Mutating a minibinder against a GLPGLI family protein

The target was a GLPGLI family protein from Flavobacteriaceae.

Target sequence: MASKILFLFSIILYSTISLGQARDTVYIQFNQKFKVMDKTEYQFSRREFNPEHIPKSYGYFIRQMEKDAWSDTHFHFSHAQRDSLTYKTFGGKPPLILKKSKSYLKDKQVLDINFFRTTPYPQICKTFEEEDSHEQDVVIFMIDEDEIKNDTLTLREVKFSRPVKQ

Starting binder sequence: MSEFEELKEEFIQMLKRYSKSKDKEVRELAKKALKIIDKGLVAPEPFDNLVLGAMDQSGRISPKKLLKKILEYLSIATEERKEKEKQ

Predicted starting complex, target first:
Amino acid sequence: MASKILFLFSIILYSTISLGQARDTVYIQFNQKFKVMDKTEYQFSRREFNPEHIPKSYGYFIRQMEKDAWSDTHFHFSHAQRDSLTYKTFGGKPPLILKKSKSYLKDKQVLDINFFRTTPYPQICKTFEEEDSHEQDVVIFMIDEDEIKNDTLTLREVKFSRPVKQ
Amino acid sequence: MSEFEELKEEFIQMLKRYSKSKDKEVRELAKKALKIIDKGLVAPEPFDNLVLGAMDQSGRISPKKLLKKILEYLSIATEERKEKEKQ
């Protein structure tokens, strides 16, 4: 009796520790060529910044627009390496770059244009941000289809920012 | 013009817009930043890093907080350049 209870407790404790310590990782499949769907206009765009002395960095934009209501809503995901003074001043850390086969994604939460097209703005933000603090609470990898090479994906860690109306 | 050169222009225009802000502290912080930049006191590489760091945060934190971070960066980068030129 006691050994069975201890074993069950160990299984429960292991499961809760894994869930409580593991950060969710979200993958976004990005394709700059995606076009307007029926009644909702979506645009993926990538900006590349390659100053002479700084590693190339990327800004990924996902904009949701509707004919009758201009939502200035666009989501921004950045992948950028900075100098140490910039990290000290503005925060952050060097983003990860991973190389994986396509099979790596079989058991992952993968988001694409349909997620953004069918999910209301507040729920999209809750996918990436802690509700109260609005701080990013997941690890996000951008998977740009332009970077797929021989079934190998390039996973670029990104920082999420909601757009600001200015 | 390259995308990065466009981003540098966006950064300068952001500071110019803030320099005309109705908020006195935002206005004064932006004018101070523009003065340091216009005087050429920051070397090109630190300036490029500043543009990337600041524009990544633009619209994600308050203008006042952003400008304080920009000025902190400019102050440190300017001082480091002075120390190098004394050698």

All structures and binding effects described here were predicted by computation, and none was measured in the laboratory.

The first variant carried K69T, in helix 4 of the binder, and the predicted verdict was strongly destabilizing for binding. The lysine had hydrogen-bonded to the backbone of target T89 and lain against target F90. With threonine there, the binder could not be placed reliably on the target. Lysine offers a long aliphatic stem with a donor at its tip, and a short, branched side chain probably lacked the reach to do either job. K69 was retained.

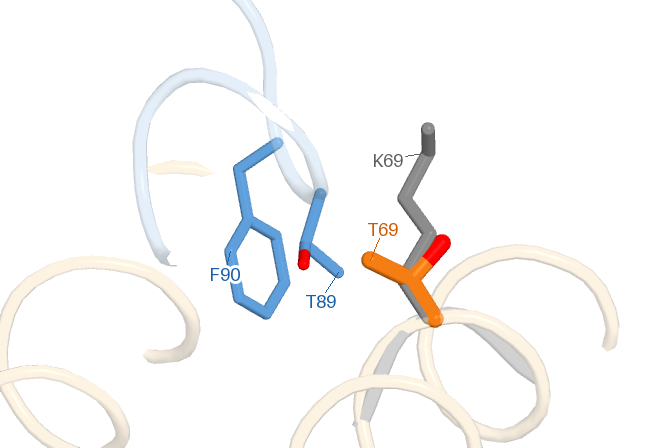
K69T near target T89 and F90, with the variant laid onto the earlier pose, the old side chain in gray, the new one in orange and target residues in blue. These views use one predicted model apiece and draw its polar contacts as dashes; the description keeps to bonds found in a majority of the models.

Carrying G53A, in helix 3, the modelled complex appeared far more stable than that of the parent sequence. The glycine had only grazed target R82, T86 and F90, whereas the alanine rested against the F90 ring. Its methyl group plausibly filled a small gap, and alanine also favors a helix much more than glycine does. The gain came even though binder L52 lost its contact with target R82 and binder R60 lost its hydrogen bond to target H76. G53A became part of the parent sequence.

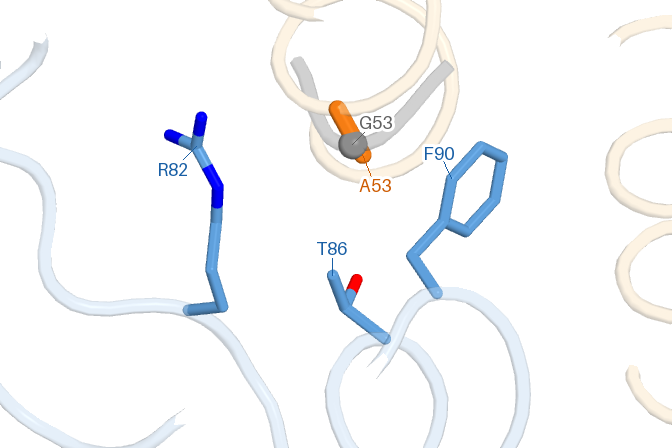
G53A shown with target R82, T86 and F90.

With E10Y, in helix 1, the binder was predicted to rank below the parent sequence. The glutamate had formed a salt bridge with target R47 in the starting design, although in this parent it only brushed that residue. The tyrosine found no consistent partner, while binder L52 regained its contact with target R82. Even a loosely placed carboxylate can attract an arginine, so losing the charge may have been the cost. The mutation was dropped.

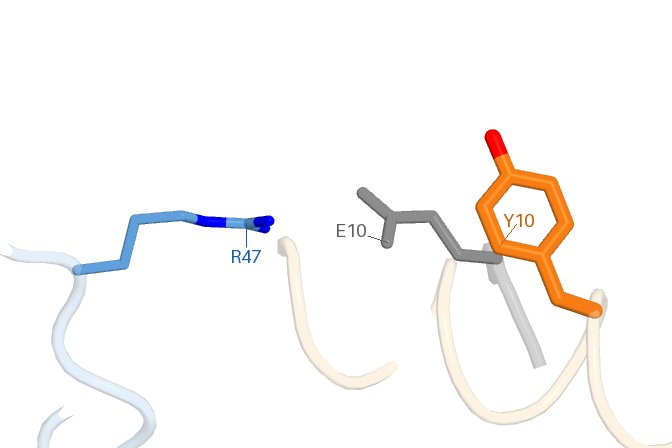
E10Y shown with target R47.

The next variant introduced N49Q in helix 3, a change computed to be stabilizing for binding. The asparagine had sat against target I54 and D83, hydrogen-bonding to both the side chain and the backbone of D83. Glutamine kept the same neighbors but gave up those hydrogen bonds, so the contacts did not explain the improvement. One possibility is that the longer, more flexible amide sat more comfortably at this part of the surface. N49Q was carried forward with G53A.

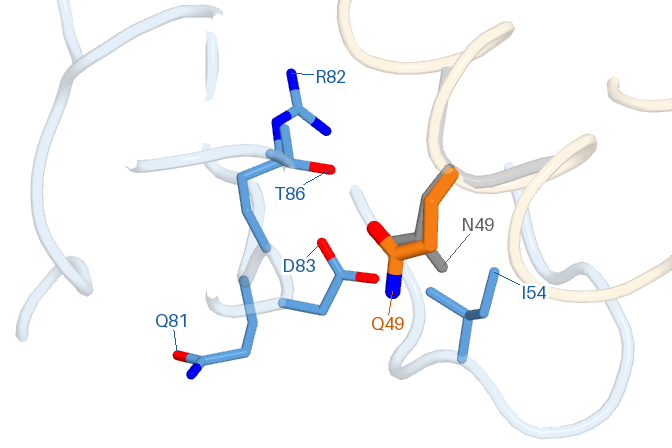
N49Q among target I54, Q81, R82, D83 and T86.

With Y73H in helix 4, the predicted complex looked about as stable as the parent's. The tyrosine had leaned on L85, T86 and F90 in a helix of the target. Histidine preserved these contacts and also reached target T89, making a hydrogen bond to it. Elsewhere, binder Q49 picked up target R82 and a hydrogen bond to the backbone of target D83. The smaller ring seemed an adequate substitute, but the added bonds brought no clear benefit, perhaps because polar groups must shed water to form them. The parent sequence kept Y73.

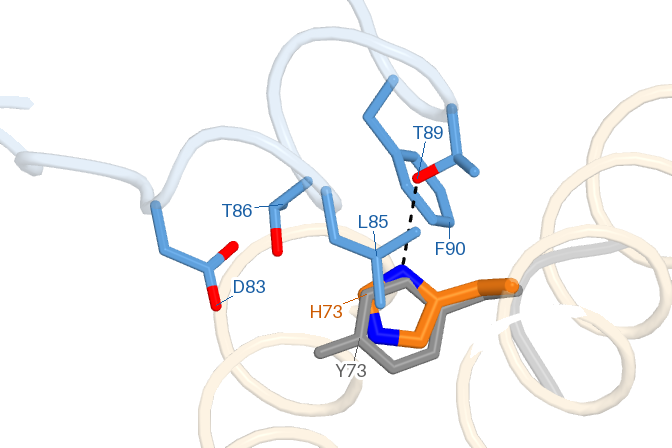
Y73H beside target D83, L85, T86, T89 and F90.

E10Q put the binder far below the parent sequence in predicted binding. In this parent, binder E10 made a salt bridge with target R47, which the glutamine scarcely reached. The main-chain hydrogen bond between binder G59 and target V164 also disappeared, while the backbone of binder L52 gained one to target R82. Glutamine is nearly the same size as glutamate, so this result, together with E10Y, pointed to the negative charge as the useful feature. Why the subtler substitution fared so badly was unclear, and the two were made in different parents. E10 stayed.

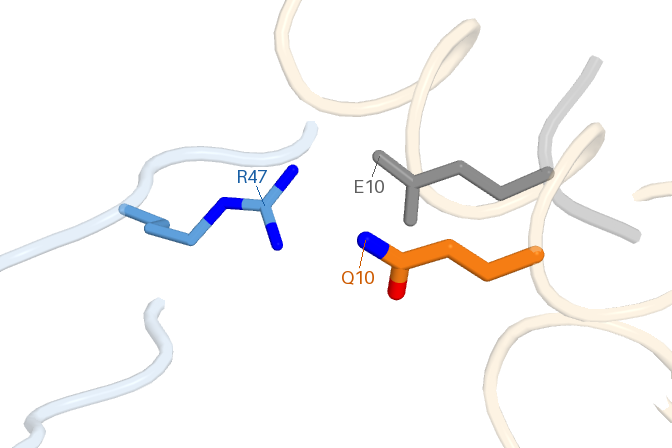
E10Q shown with target R47.

Another variant combined L66Y, E72P and Y73K, all in helix 4, and the prediction was a severe destabilization of binding. In the parent, binder L66 had lightly touched target F90, binder E72 had rested on target T89, and binder Y73 had covered target L85, T86 and F90. No trustworthy arrangement of the complex emerged, so there were no new contacts to inspect. Proline within a helix removes a backbone hydrogen bond and was an obvious suspect, but the lost ring at 73 or the extra bulk at 66 could also have contributed. None of these mutations was kept.

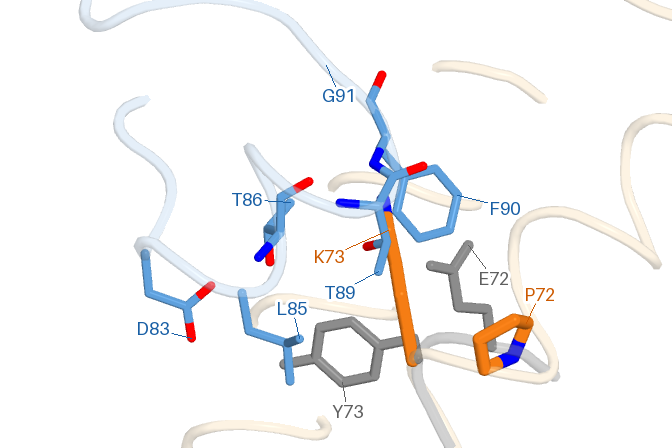
Y73K and E72P laid onto the earlier pose, with target D83, L85, T86, T89, F90 and G91.

Carrying K69I, Y73K and A77L, the complex appeared much less stable in the calculation than the parent's. Again the binder had no dependable position on the target. The mutations removed the lysine that bonded to the backbone of target T89, took away the ring lying over the target helix, and enlarged an alanine that had just skimmed target L85. The result echoed K69T, with another branched residue replacing that lysine, and the variant also shared Y73K with the preceding one. The blame could not be assigned to any one mutation, and the parent sequence was unchanged.

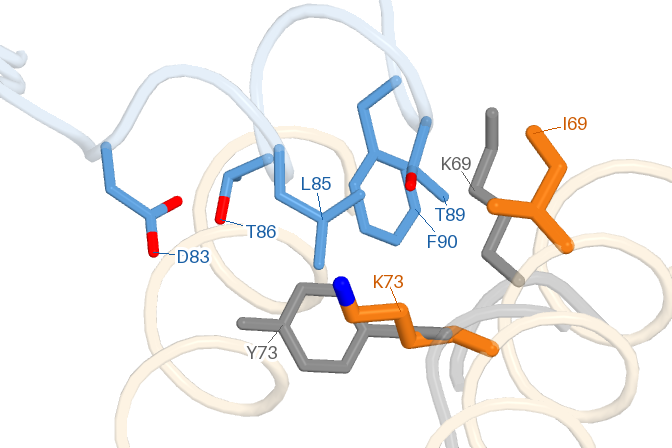
Y73K and K69I near target D83, L85, T86, T89 and F90.

With I76T, farther along helix 4, the design was expected to rank alongside the parent sequence as a binder. Both the isoleucine and the threonine lay against target L85. Threonine has the same branching and retains a methyl group, which apparently sufficed for this contact despite its smaller size and greater polarity. The mutation was not adopted.

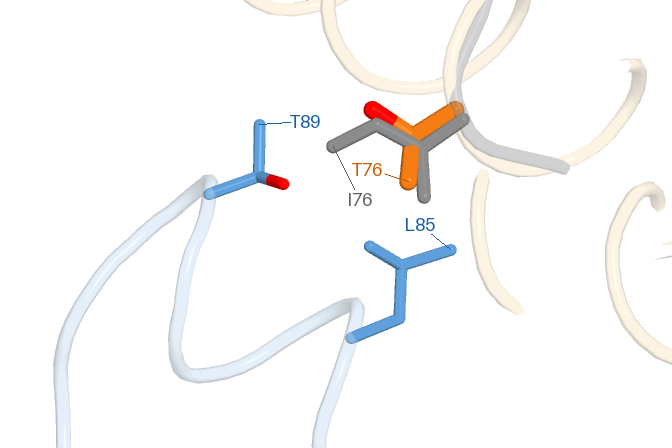
I76T beside target L85 and T89.

The mutation S62F, in the binder loop between helices 3 and 4, was predicted to be strongly destabilizing for binding. Neither serine nor phenylalanine made a lasting contact with the target, yet the binder shifted its pose. Binder E3 lost its salt bridge to target R47 and its packing against target R47 and F49, while binder L52 gained a contact with target F44. The effect therefore seemed indirect. A serine just ahead of a helix often caps it, and a bulky aromatic replacement may have disturbed the loop and the way the helices were presented. S62 was retained.

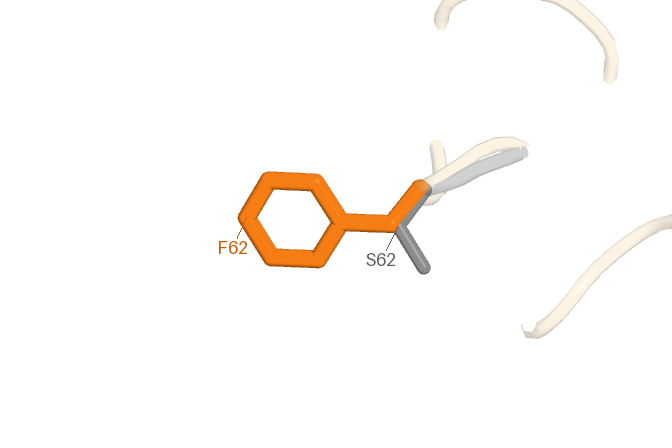
S62F with the old binder laid onto the new pose and no target residue near enough to draw.

With L52H, G59D and R60M together, the modelled complex appeared far less stable than the parent's. Binder L52, in helix 3, had nestled against the hydrophobic target residues F49, P51 and I54. In the following loop, G59 had made its main-chain hydrogen bond to target V164, and R60 had stretched along target H76, S161 and R162. The variant gave no credible binding geometry. A polar ring may have suited the hydrophobic patch poorly, aspartate may have restricted the loop backbone, and methionine lacked arginine's charged head, but these effects could not be separated. The variant was set aside.

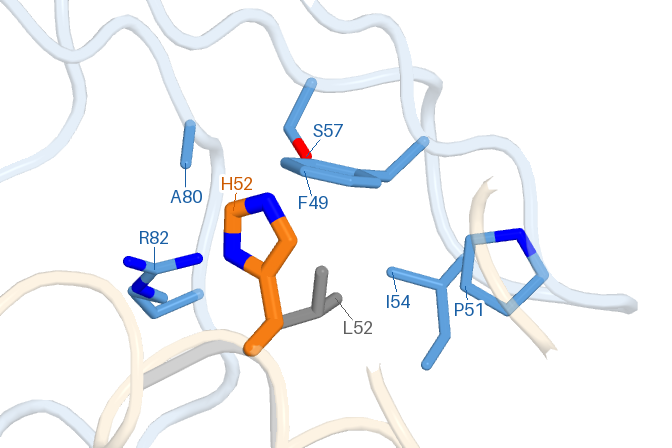
L52H laid onto the earlier pose, among target F49, P51, I54, S57, A80 and R82.

With Q57H, in helix 3, the binder ranked about level with the parent sequence in predicted binding. The glutamine had hydrogen-bonded to the backbone of target F90, and the histidine instead lay against that residue. Binder D56 gained a contact with target H76, while binder A54 lost its contact with target F90. This looked like an even exchange, and the parent sequence kept Q57.

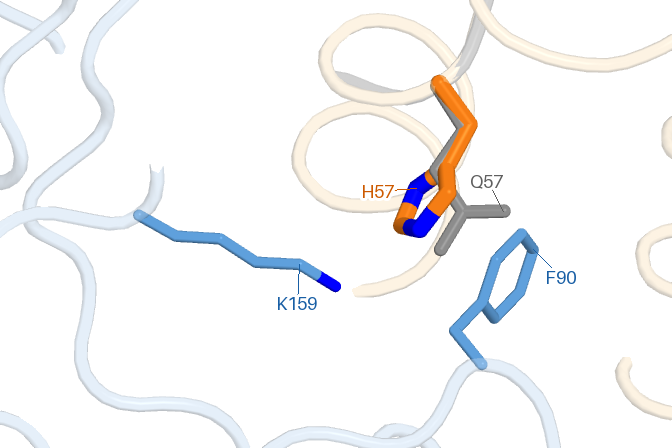
Q57H shown with target F90 and K159.

For V26I, in helix 2, the computed verdict was neutral for binding. Neither side chain engaged the target in any sustained way, although binder D56 again picked up target H76. An extra methylene away from the interface was apparently easy to accommodate. The mutation was not carried forward.

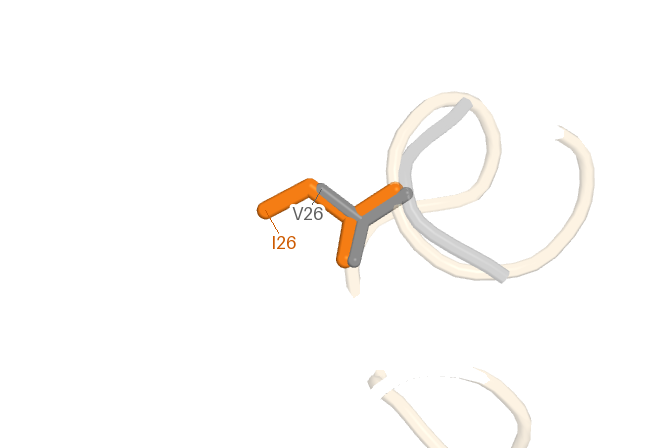
V26I, with no target residue close enough to be shown.

Carrying E6K, Q57H and Y73H, the complex was predicted to be more stable than that of the parent sequence. Binder position 6, in helix 1, only grazed target R47 as either glutamate or lysine. Binder H57 again traded a hydrogen bond to the backbone of target F90 for packing against it. Binder H73 kept target L85 and T86, let go of F90, and both contacted and hydrogen-bonded to T89. Elsewhere, binder A53 gained target R82, binder A54 lost target F90, and binder D56 exchanged its hydrogen bond to target S78 for contact with target H76.

Each histidine had been neutral alone in this same parent, and E6K was never tested alone. The gain could thus have come from the lysine or from the combination, and the contacts did not settle which. All three mutations entered the parent sequence.

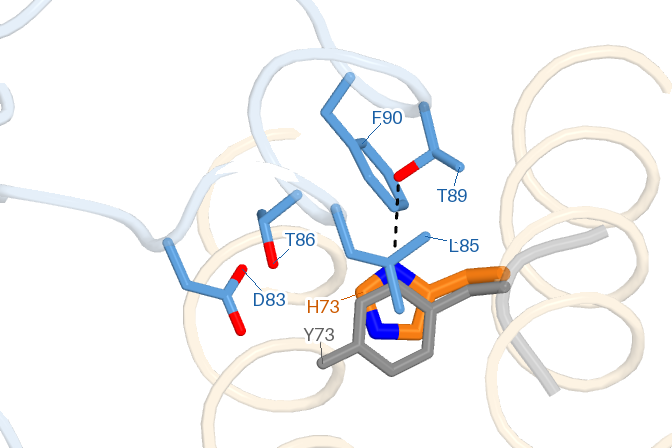
Y73H shown with target D83, L85, T86, T89 and F90.

With E72A, in helix 4, the binder was expected to rank alongside this new parent sequence. The glutamate had lain against target T89, which the alanine hardly reached. That contact and the charge thus seemed to matter little, at least when the replacement suited a helix. E72 was left in place.

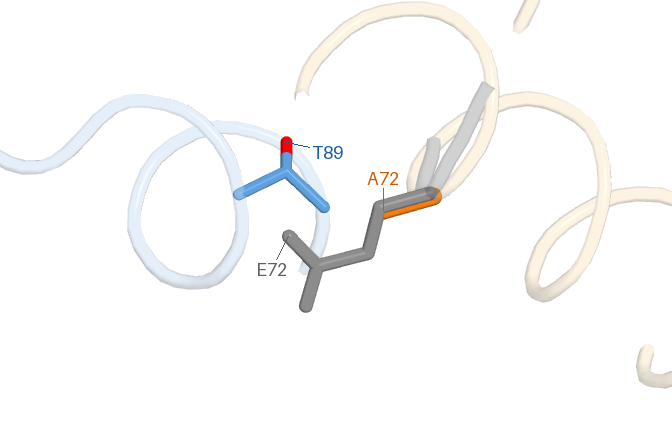
E72A beside target T89.

The best design overall carried E6K, N49Q, G53A, Q57H and Y73H. It was predicted to bind far better than the starting design, and its interface was modelled with confidence.

Final binder sequence: MSEFEKLKEEFIQMLKRYSKSKDKEVRELAKKALKIIDKGLVAPEPFDQLVLAAMDHSGRISPKKLLKKILEHLSIATEERKEKEKQ

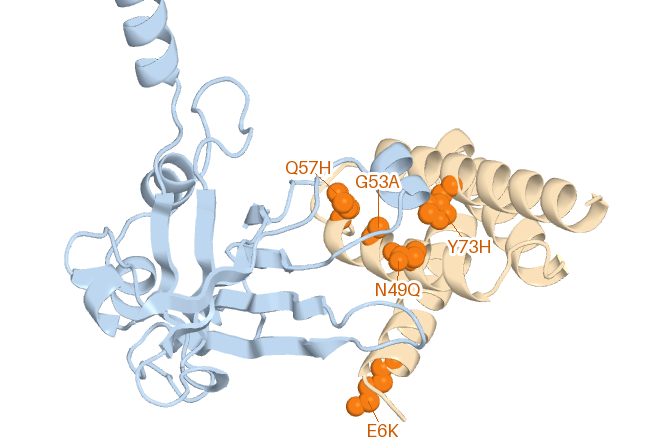
The whole final complex, with the target in pale blue, the binder in pale orange and the side chains that differ from the start as orange spheres.

Taken together, the predictions favored a binder that fitted closely around target F90 and its helix. Binder L50, A53, H57 and K69 surrounded that residue, and alanine in place of glycine at 53 gave the largest single gain. Binder position 69 appeared to need a long side chain able to donate a hydrogen bond to the backbone of target T89. Position 73 did well with a ring, tyrosine or histidine, over target L85 and T86, although histidines at 57 and 73 were favored only as a set with K6. Glutamine was preferred to asparagine at binder position 49, beside target I54 and D83.

Elsewhere, the favored models placed acidic side chains, binder E3 and E10, against target R47, with direct evidence for the charge at position 10. They covered target F49, P51 and I54 with the hydrophobic binder residues F4, L7 and L52, paired binder D56 with target R82, and laid binder G59 and R60 along target residues 161 to 164, though none of these was probed alone. Binder positions 26, 72 and 76 tolerated the mild substitutions tried. The predictions argued against removing the charge at 10, shortening K69 or putting a bulky aromatic at loop position 62. They also disfavored the combinations that brought proline into helix 4, put lysine at 73, or altered L52 together with the loop.